The target is a bacterial DUF192 domain-containing protein.

Target sequence: MKKIMRSIAAMCLALALVSCGGKKEEKILTRSIEFNKEGELTLTRIPTDSLIVTLDIEIAEDNYATQTGLMYRASMENHQAMLFIFPKESPLSFHMKNTQFPLDLIFLNEDLKIVNVHRDAQPYDQTPLSSGKPAKYVLEVNAGLVAQWKLLPIDQAAFNRLPIE

Starting binder sequence: MKEIEIPISELSDEQWEKIIAAAKEKQDWLKDYSEEEAREFVEIVEAFKNLETGKLRFVLHTGPRMAAIVEIPAD

The two are predicted to dock like this:
């Protein structure tokens, strides 16, 4: 019980130090949660081979990044997406408990073909959102974009990575 | 099938072992962790009992973004 009060006191001291850098702190926090373009992804209508959209992607590929996802983000622009890349194709299941804005989730197999879509996944929703079939990728975009693009199961994704600097 | 929601706070260590084992069958990356380690970050969101079979079904968050649904035998 007394340990909790001491921990609160230590936290207050740390907050005071952060407050001394108020404007810098806000700028740093904004920068740390801003979108980081790491590649580009296209969605293409097959069989016409016509471009549906080109998206800037941030890539989540290691264990930490795939578990974090968009967790600390307040929003994302409509031309932006997060691409999750898993080591192998397997059934995947996500949830929205720690996500603050609505998303469409697009599950892709190892050939980057759509295997399932969840539209209008709501912030803070604990319900599992499953791929149904094995997937290797998850593409997260702002809610409503799947409907706007009239995305079809036949549509094909392709992406590239920006060079590491 | 008729299910009832059950309290999560009364799960035994044996039930936790079975829950984590079942989660590892669904998510290979969990196999990198011991049962004790996985138990520190796996969250049980909902638990149900099947009134006909006695089997228990759990909705898990296996991390901040990933989920699993697992089933273990009756007590």

Every structure and outcome described here is a computed prediction, not a measurement.

How does the replacement H61Q compare with the starting binder? It probably binds less well. The binder's His61, on its third strand, lies against the target's His95, Lys97 and Gln126 and hydrogen-bonds to the backbone of Gln126. With glutamine, the binder cannot be placed reliably on the target. Glutamine can also form hydrogen bonds, so the flat, compact histidine ring may be what suits this site. His61 stays.

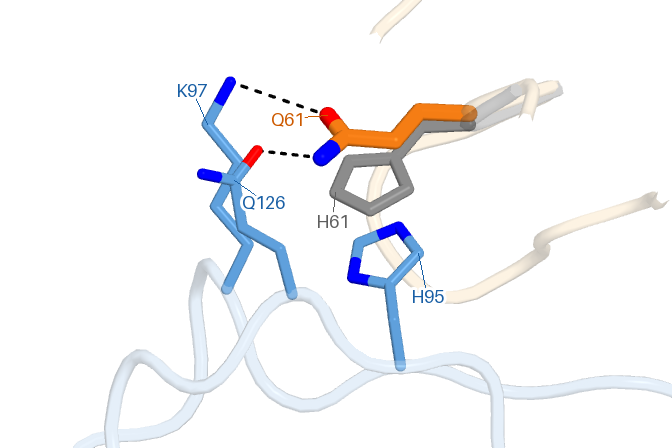
H61Q beside the target's His95, Lys97 and Gln126, with the old side chain gray, the new one orange and target residues blue. Only one of the repeated predictions is pictured each time, with dashes for its possible hydrogen bonds; only those that persist from model to model count as bonds in the text.

Would the Q27Y variant be preferred over the starting binder? Yes, it is predicted to bind better. Gln27, in a binder loop, has no lasting contact with the target, whereas tyrosine rests on the target's Leu92 and hydrogen-bonds to the backbone of Ser93. Covering a hydrophobic side chain with an aromatic ring plausibly outweighs the backbone hydrogen bonds that the binder's Arg65 and Met66 lose to the target's Gln67. This variant becomes the best design so far.

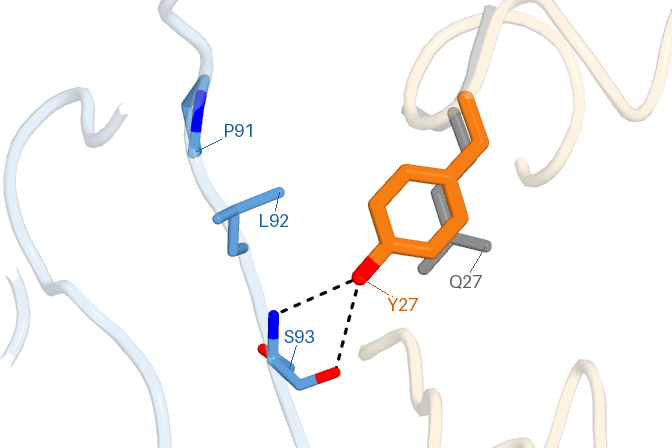
Q27Y with the target's Pro91, Leu92 and Ser93.

What do H61F and P64D together do to the binder's affinity? They are predicted to lower it sharply, and no dependable binding arrangement emerges. Phenylalanine keeps a ring at binder position 61 but has no side-chain group for hydrogen bonding. Aspartate puts a charge in place of Pro64, a loop residue that touches the target's Gln67 and Met71 while its backbone hydrogen-bonds to His95 and Asn98. Either replacement could be responsible, and neither is kept.

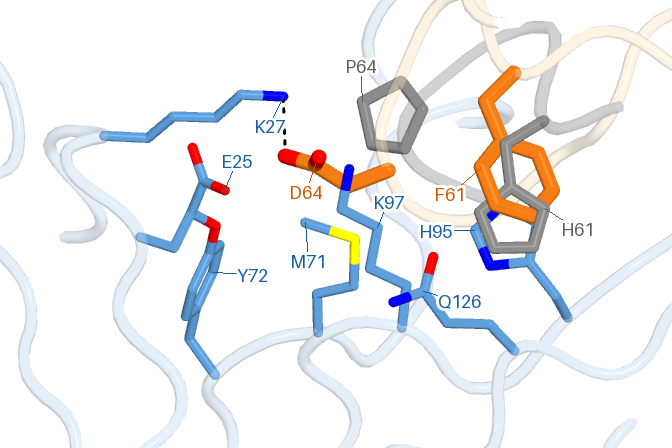
P64D and H61F, with target residues including Met71, His95, Lys97 and Gln126.

If the E43V variant were made, would it lose grip on the target? Yes, its grip is expected to loosen. Glu43, on the binder's second strand, forms a salt bridge with the target's Lys97, while the short, uncharged valine makes no consistent contact. The binder's Tyr27 and Asp28 gain packing against the target's Pro91 and Lys88, respectively, but Tyr27 loses its hydrogen bond to Ser93. The missing charge pair is the likeliest cause, and Glu43 stays.

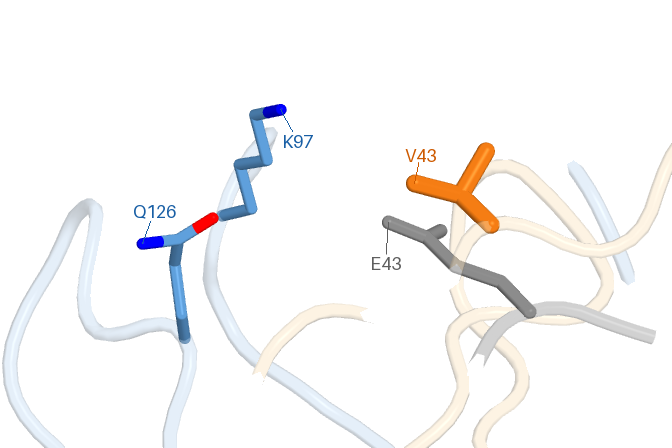
E43V near the target's Lys97 and Gln126.

Can I order P64E without worrying about losing binding? No, predicted binding drops steeply, and the binder's position on the target becomes uncertain. Proline restricts the shape of the binder loop and offers a nonpolar ring to the target's Gln67 and Met71. Flexible, charged glutamate does neither, which may unsettle a loop that relies on its backbone to pair with the target. Pro64 is retained.

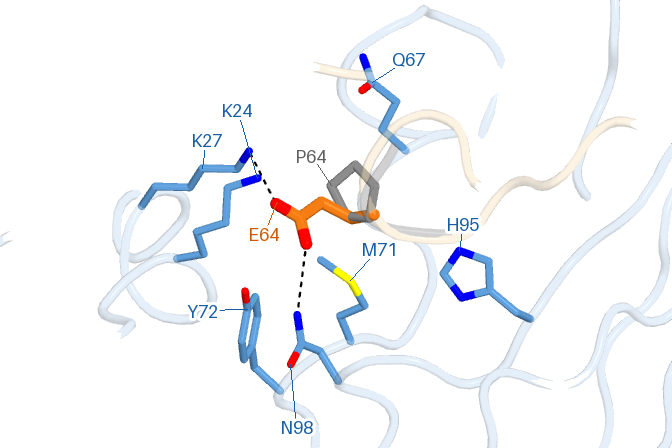
P64E among target residues including Gln67, Met71, His95 and Asn98.

Could M66F cost the binder some of its grip? Yes, the modelled grip loosens greatly. Met66, in the same binder loop, nestles against the target's Gln67, Phe86 and Phe94. An aromatic residue might seem a natural partner for those phenylalanines, yet the variant yields no convincing complex. Methionine can probably bend into a space that a broad, rigid ring cannot fit, so matching hydrophobic character is not enough. Met66 stays.

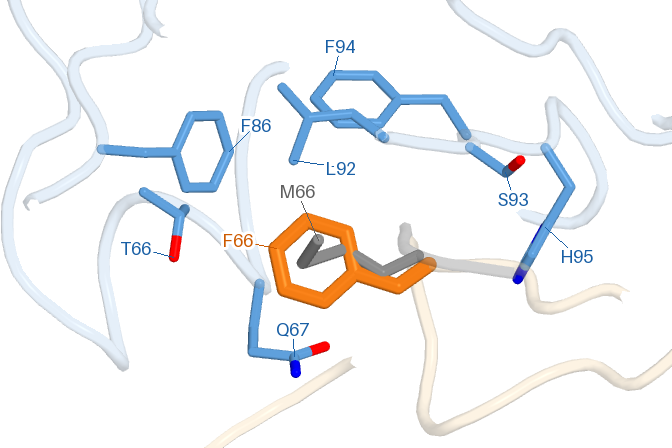
M66F with nearby target residues, including Gln67, Phe86 and Phe94.

How does a variant with Y27Q and P64E compare with the best design so far? It probably binds far less well, and it has no reliable placement. It removes both the binder tyrosine that covers the target's Leu92 and the proline that meets Gln67 and Met71. Since P64E alone already causes a large predicted loss, this variant says little about position 27. Both replacements are dropped.

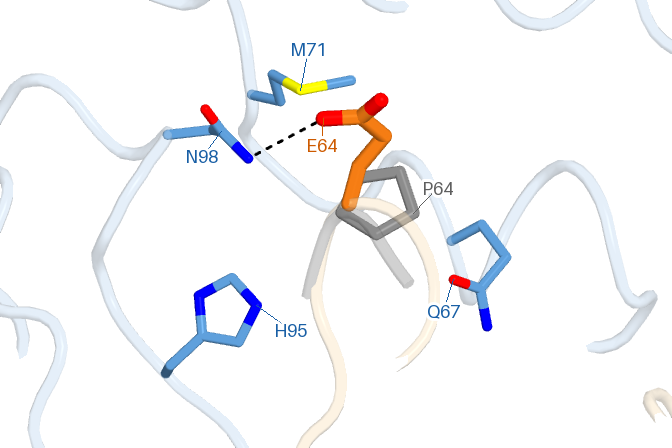
P64E in this variant, with the target's Gln67, Met71, His95 and Asn98.

Would a variant with Y27F and A67L be preferred for engaging the target? No, the best design so far is predicted to bind much better, and the variant's complex is uncertain. Phenylalanine keeps the ring at binder position 27 but lacks the hydroxyl. Ala67, on the binder's fourth strand, pairs backbone to backbone with the target's Ser93 and sits against Ser93 and Pro128. Leucine may crowd that close approach, although the two effects cannot be separated. Neither replacement goes forward.

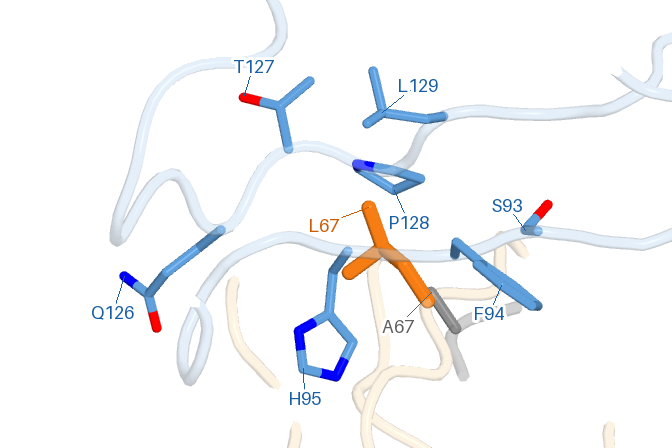
A67L, with the variant laid onto the earlier design's pose, near target residues including Ser93, Phe94 and Pro128.

What does V45W do to the binder's affinity? It lowers predicted affinity a great deal. Val45, on the binder's second strand, touches the target's Gln126. With tryptophan, no trustworthy arrangement is found, so there are no new contacts to inspect. The much larger side chain may simply lack room between the two proteins. Val45 stays.

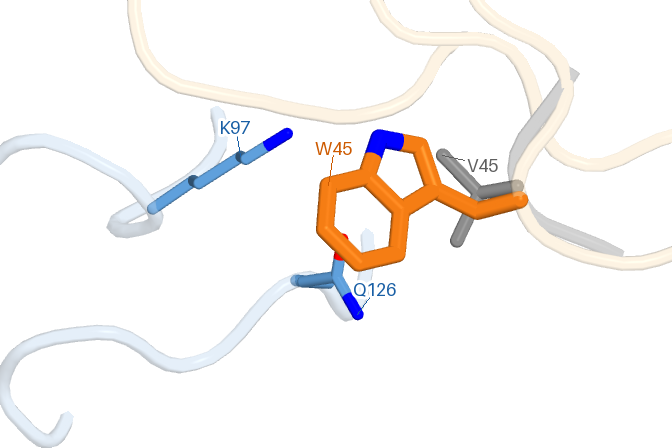
V45W, with the variant laid onto the earlier design's pose, beside the target's Lys97 and Gln126.

If a variant with H61E and M66F were made, would it lose grip? Yes, its computed grip is far looser, with no settled position on the target. Glutamate at binder position 61 could in principle attract the target's Lys97, but it gives up the ring that lies against His95 and Gln126. M66F is very damaging alone, so all this shows about glutamate is that it offers no rescue. Both are set aside.

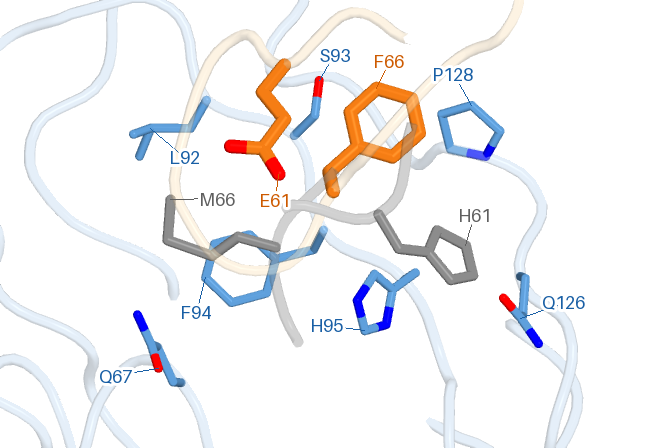
M66F and H61E, with target residues including Gln67, Phe94, His95 and Gln126.

Can I order G63S without worrying about losing binding? Yes, predicted binding improves greatly. The binder's Gly63, in the loop after the third strand, offers only a backbone hydrogen bond to the target's His95. Serine keeps that bond, adds one to the backbone of the target's Tyr64 and touches Ala65. The binder's Trp29 now meets the target's Tyr64 and Ala65, and its Tyr33 meets Ala65, while its Arg65 and Met66 stop packing against Gln67. A small polar side chain seems to help draw this target loop onto the binder. This variant becomes the best design so far.

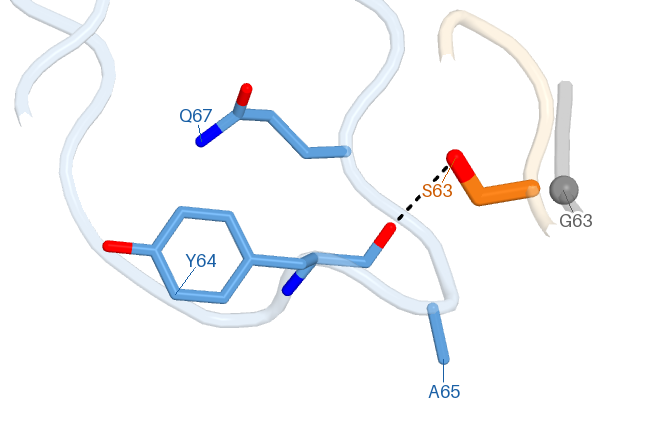
G63S with the target's Tyr64, Ala65 and Gln67.

Could E14K and W29Y together cost the binder some of its grip? No, the grip is predicted to tighten. Position 14, in the binder's first helix, makes no regular target contact as glutamate or lysine. In the binder loop, Trp29 touches the target's Tyr64 and Ala65, whereas Tyr29 meets Tyr64, Phe86 and Leu92, a more hydrophobic patch.

Nearby, the binder's Lys26 and Tyr27 settle onto the target's Pro91, and its Asp28 trades a salt bridge with Lys88 for packing. The binder's Tyr27 loses its hydrogen bond to Ser93, and its Val45 leaves Gln126. The contacts point toward W29Y, but neither replacement is tested alone. Both are carried into the new best design so far.

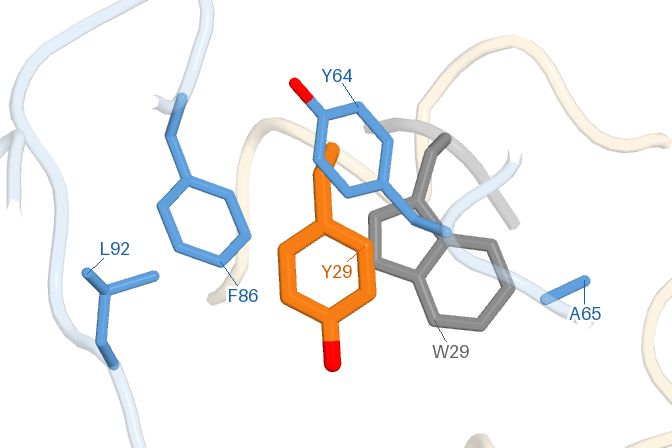
W29Y with the target's Tyr64, Ala65, Phe86 and Leu92.

How does Y27Q alone compare with the best design so far? It probably binds far less well. The binder's Tyr27 covers the target's Pro91 and Leu92, and glutamine holds on to neither. The neighboring Lys26 and Asp28 also let go of the target's Pro91, Lys88 and Ser90. New contacts from the binder's Tyr29, Ser63 and Arg65 to the target's Gln67 do not compensate. The ring appears to anchor this whole stretch of the binder, so Tyr27 stays.

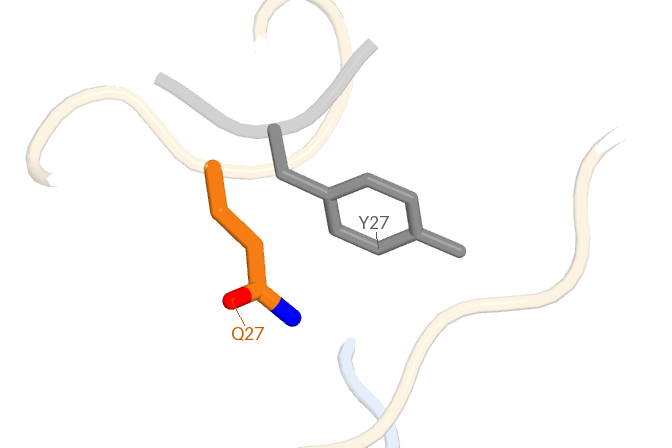
Y27Q, with the old binder laid onto the new pose and no target residue close enough to be drawn.

Would a variant with S63I and I69V be preferred? No, the best design so far is expected to bind much better. The binder's Ser63 touches the target's Ala65 and hydrogen-bonds to His95 through its backbone, while isoleucine only grazes Thr66 and Gln67. On the binder's fourth strand, Val69 still meets the target's Pro128, as Ile69 does. The binder's Arg65 gains contact with the target's Met71, but its Tyr29 loses Phe86 and Leu92, and its Asp28 loses Ser90. Branched bulk at position 63 is the likelier cause, though it is not isolated. Neither replacement is kept.

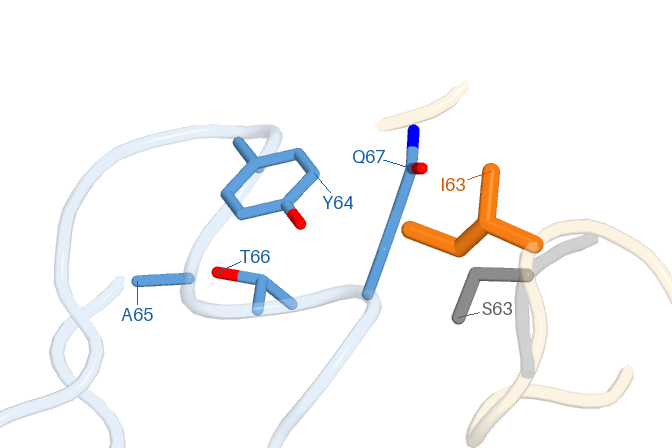
S63I beside the target's Tyr64, Ala65, Thr66 and Gln67.

What does S9E do to the binder's affinity? Nothing meaningful, as predicted affinity holds about steady. Position 9 lies in a binder loop where neither serine nor glutamate keeps contact with the target, so the added charge presumably has nothing to act on. Ser9 is retained.

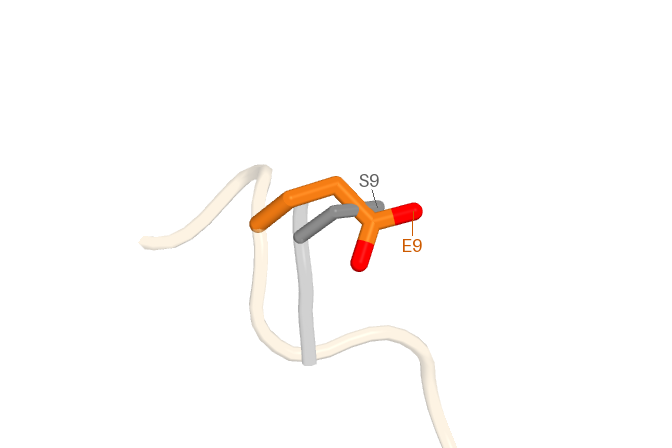
S9E, with no target residue close enough to be drawn.

If the H61R variant were made, would it lose grip on the target? Yes, the modelled grip loosens. Like the binder's His61, arginine lies against the target's His95 and Lys97, and it still finds a hydrogen bond to Gln126. However, it no longer packs on Gln126, its positive charge sits close to Lys97, and the binder's Glu43 loses its salt bridge to that lysine. Repulsion probably contributes, but neutral glutamine also fares worse here, so histidine's shape seems to matter too. His61 stays.

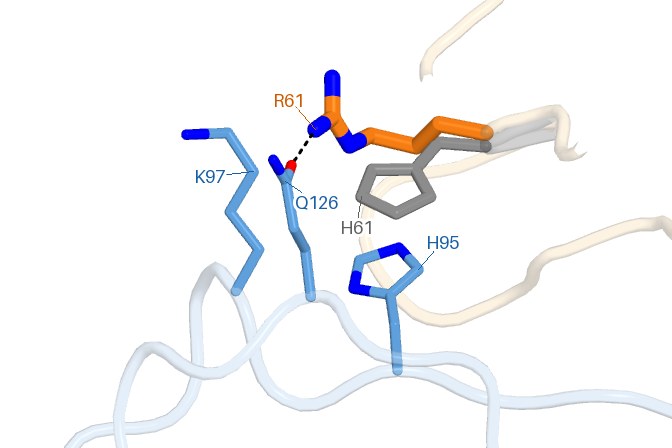
H61R with the target's His95, Lys97 and Gln126.

The best design overall carries E14K, Q27Y, W29Y and G63S. It is predicted to bind far better than the starting binder, with a confidently modelled interface.

Final binder sequence: MKEIEIPISELSDKQWEKIIAAAKEKYDYLKDYSEEEAREFVEIVEAFKNLETGKLRFVLHTSPRMAAIVEIPAD

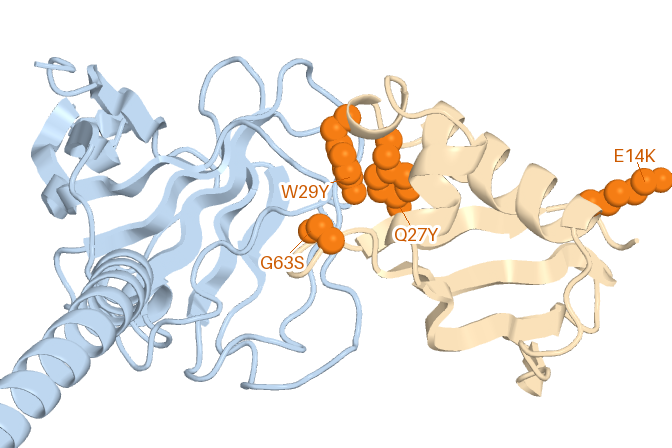
The whole final complex, with the target pale blue, the binder pale orange and side chains that differ from the start as orange spheres.

Against this target, the predictions favor a binder whose residues 63 to 67 lay their backbone along the target's Ser93, His95 and Asn98. Within that binder segment, they favor a small polar serine at 63, proline at 64 and flexible methionine at 66, facing the target's Tyr64, Phe86 and Phe94. The binder's Arg65, never varied, forms a salt bridge with the target's Glu140. Small alanine at binder position 67 is the cautious choice, since leucine appears only alongside another replacement.

Next to this core, the predictions favor tyrosine at binder position 27, over the target's Pro91 and Leu92. Tyrosine at binder position 29, against Tyr64, Phe86 and Leu92, also looks useful, although its benefit is seen only together with E14K. Around the target's Lys97, they favor the binder's His61 for shape and hydrogen bonding, and its Glu43 for opposite charge.

They disfavor glutamine or arginine at binder position 61, glutamine at 27, glutamate at 64 and loss of the acid at 43. Extra bulk looks costly at 45 and 66, and probably at 63, while a charge added away from the interface, at position 9, makes little predicted difference.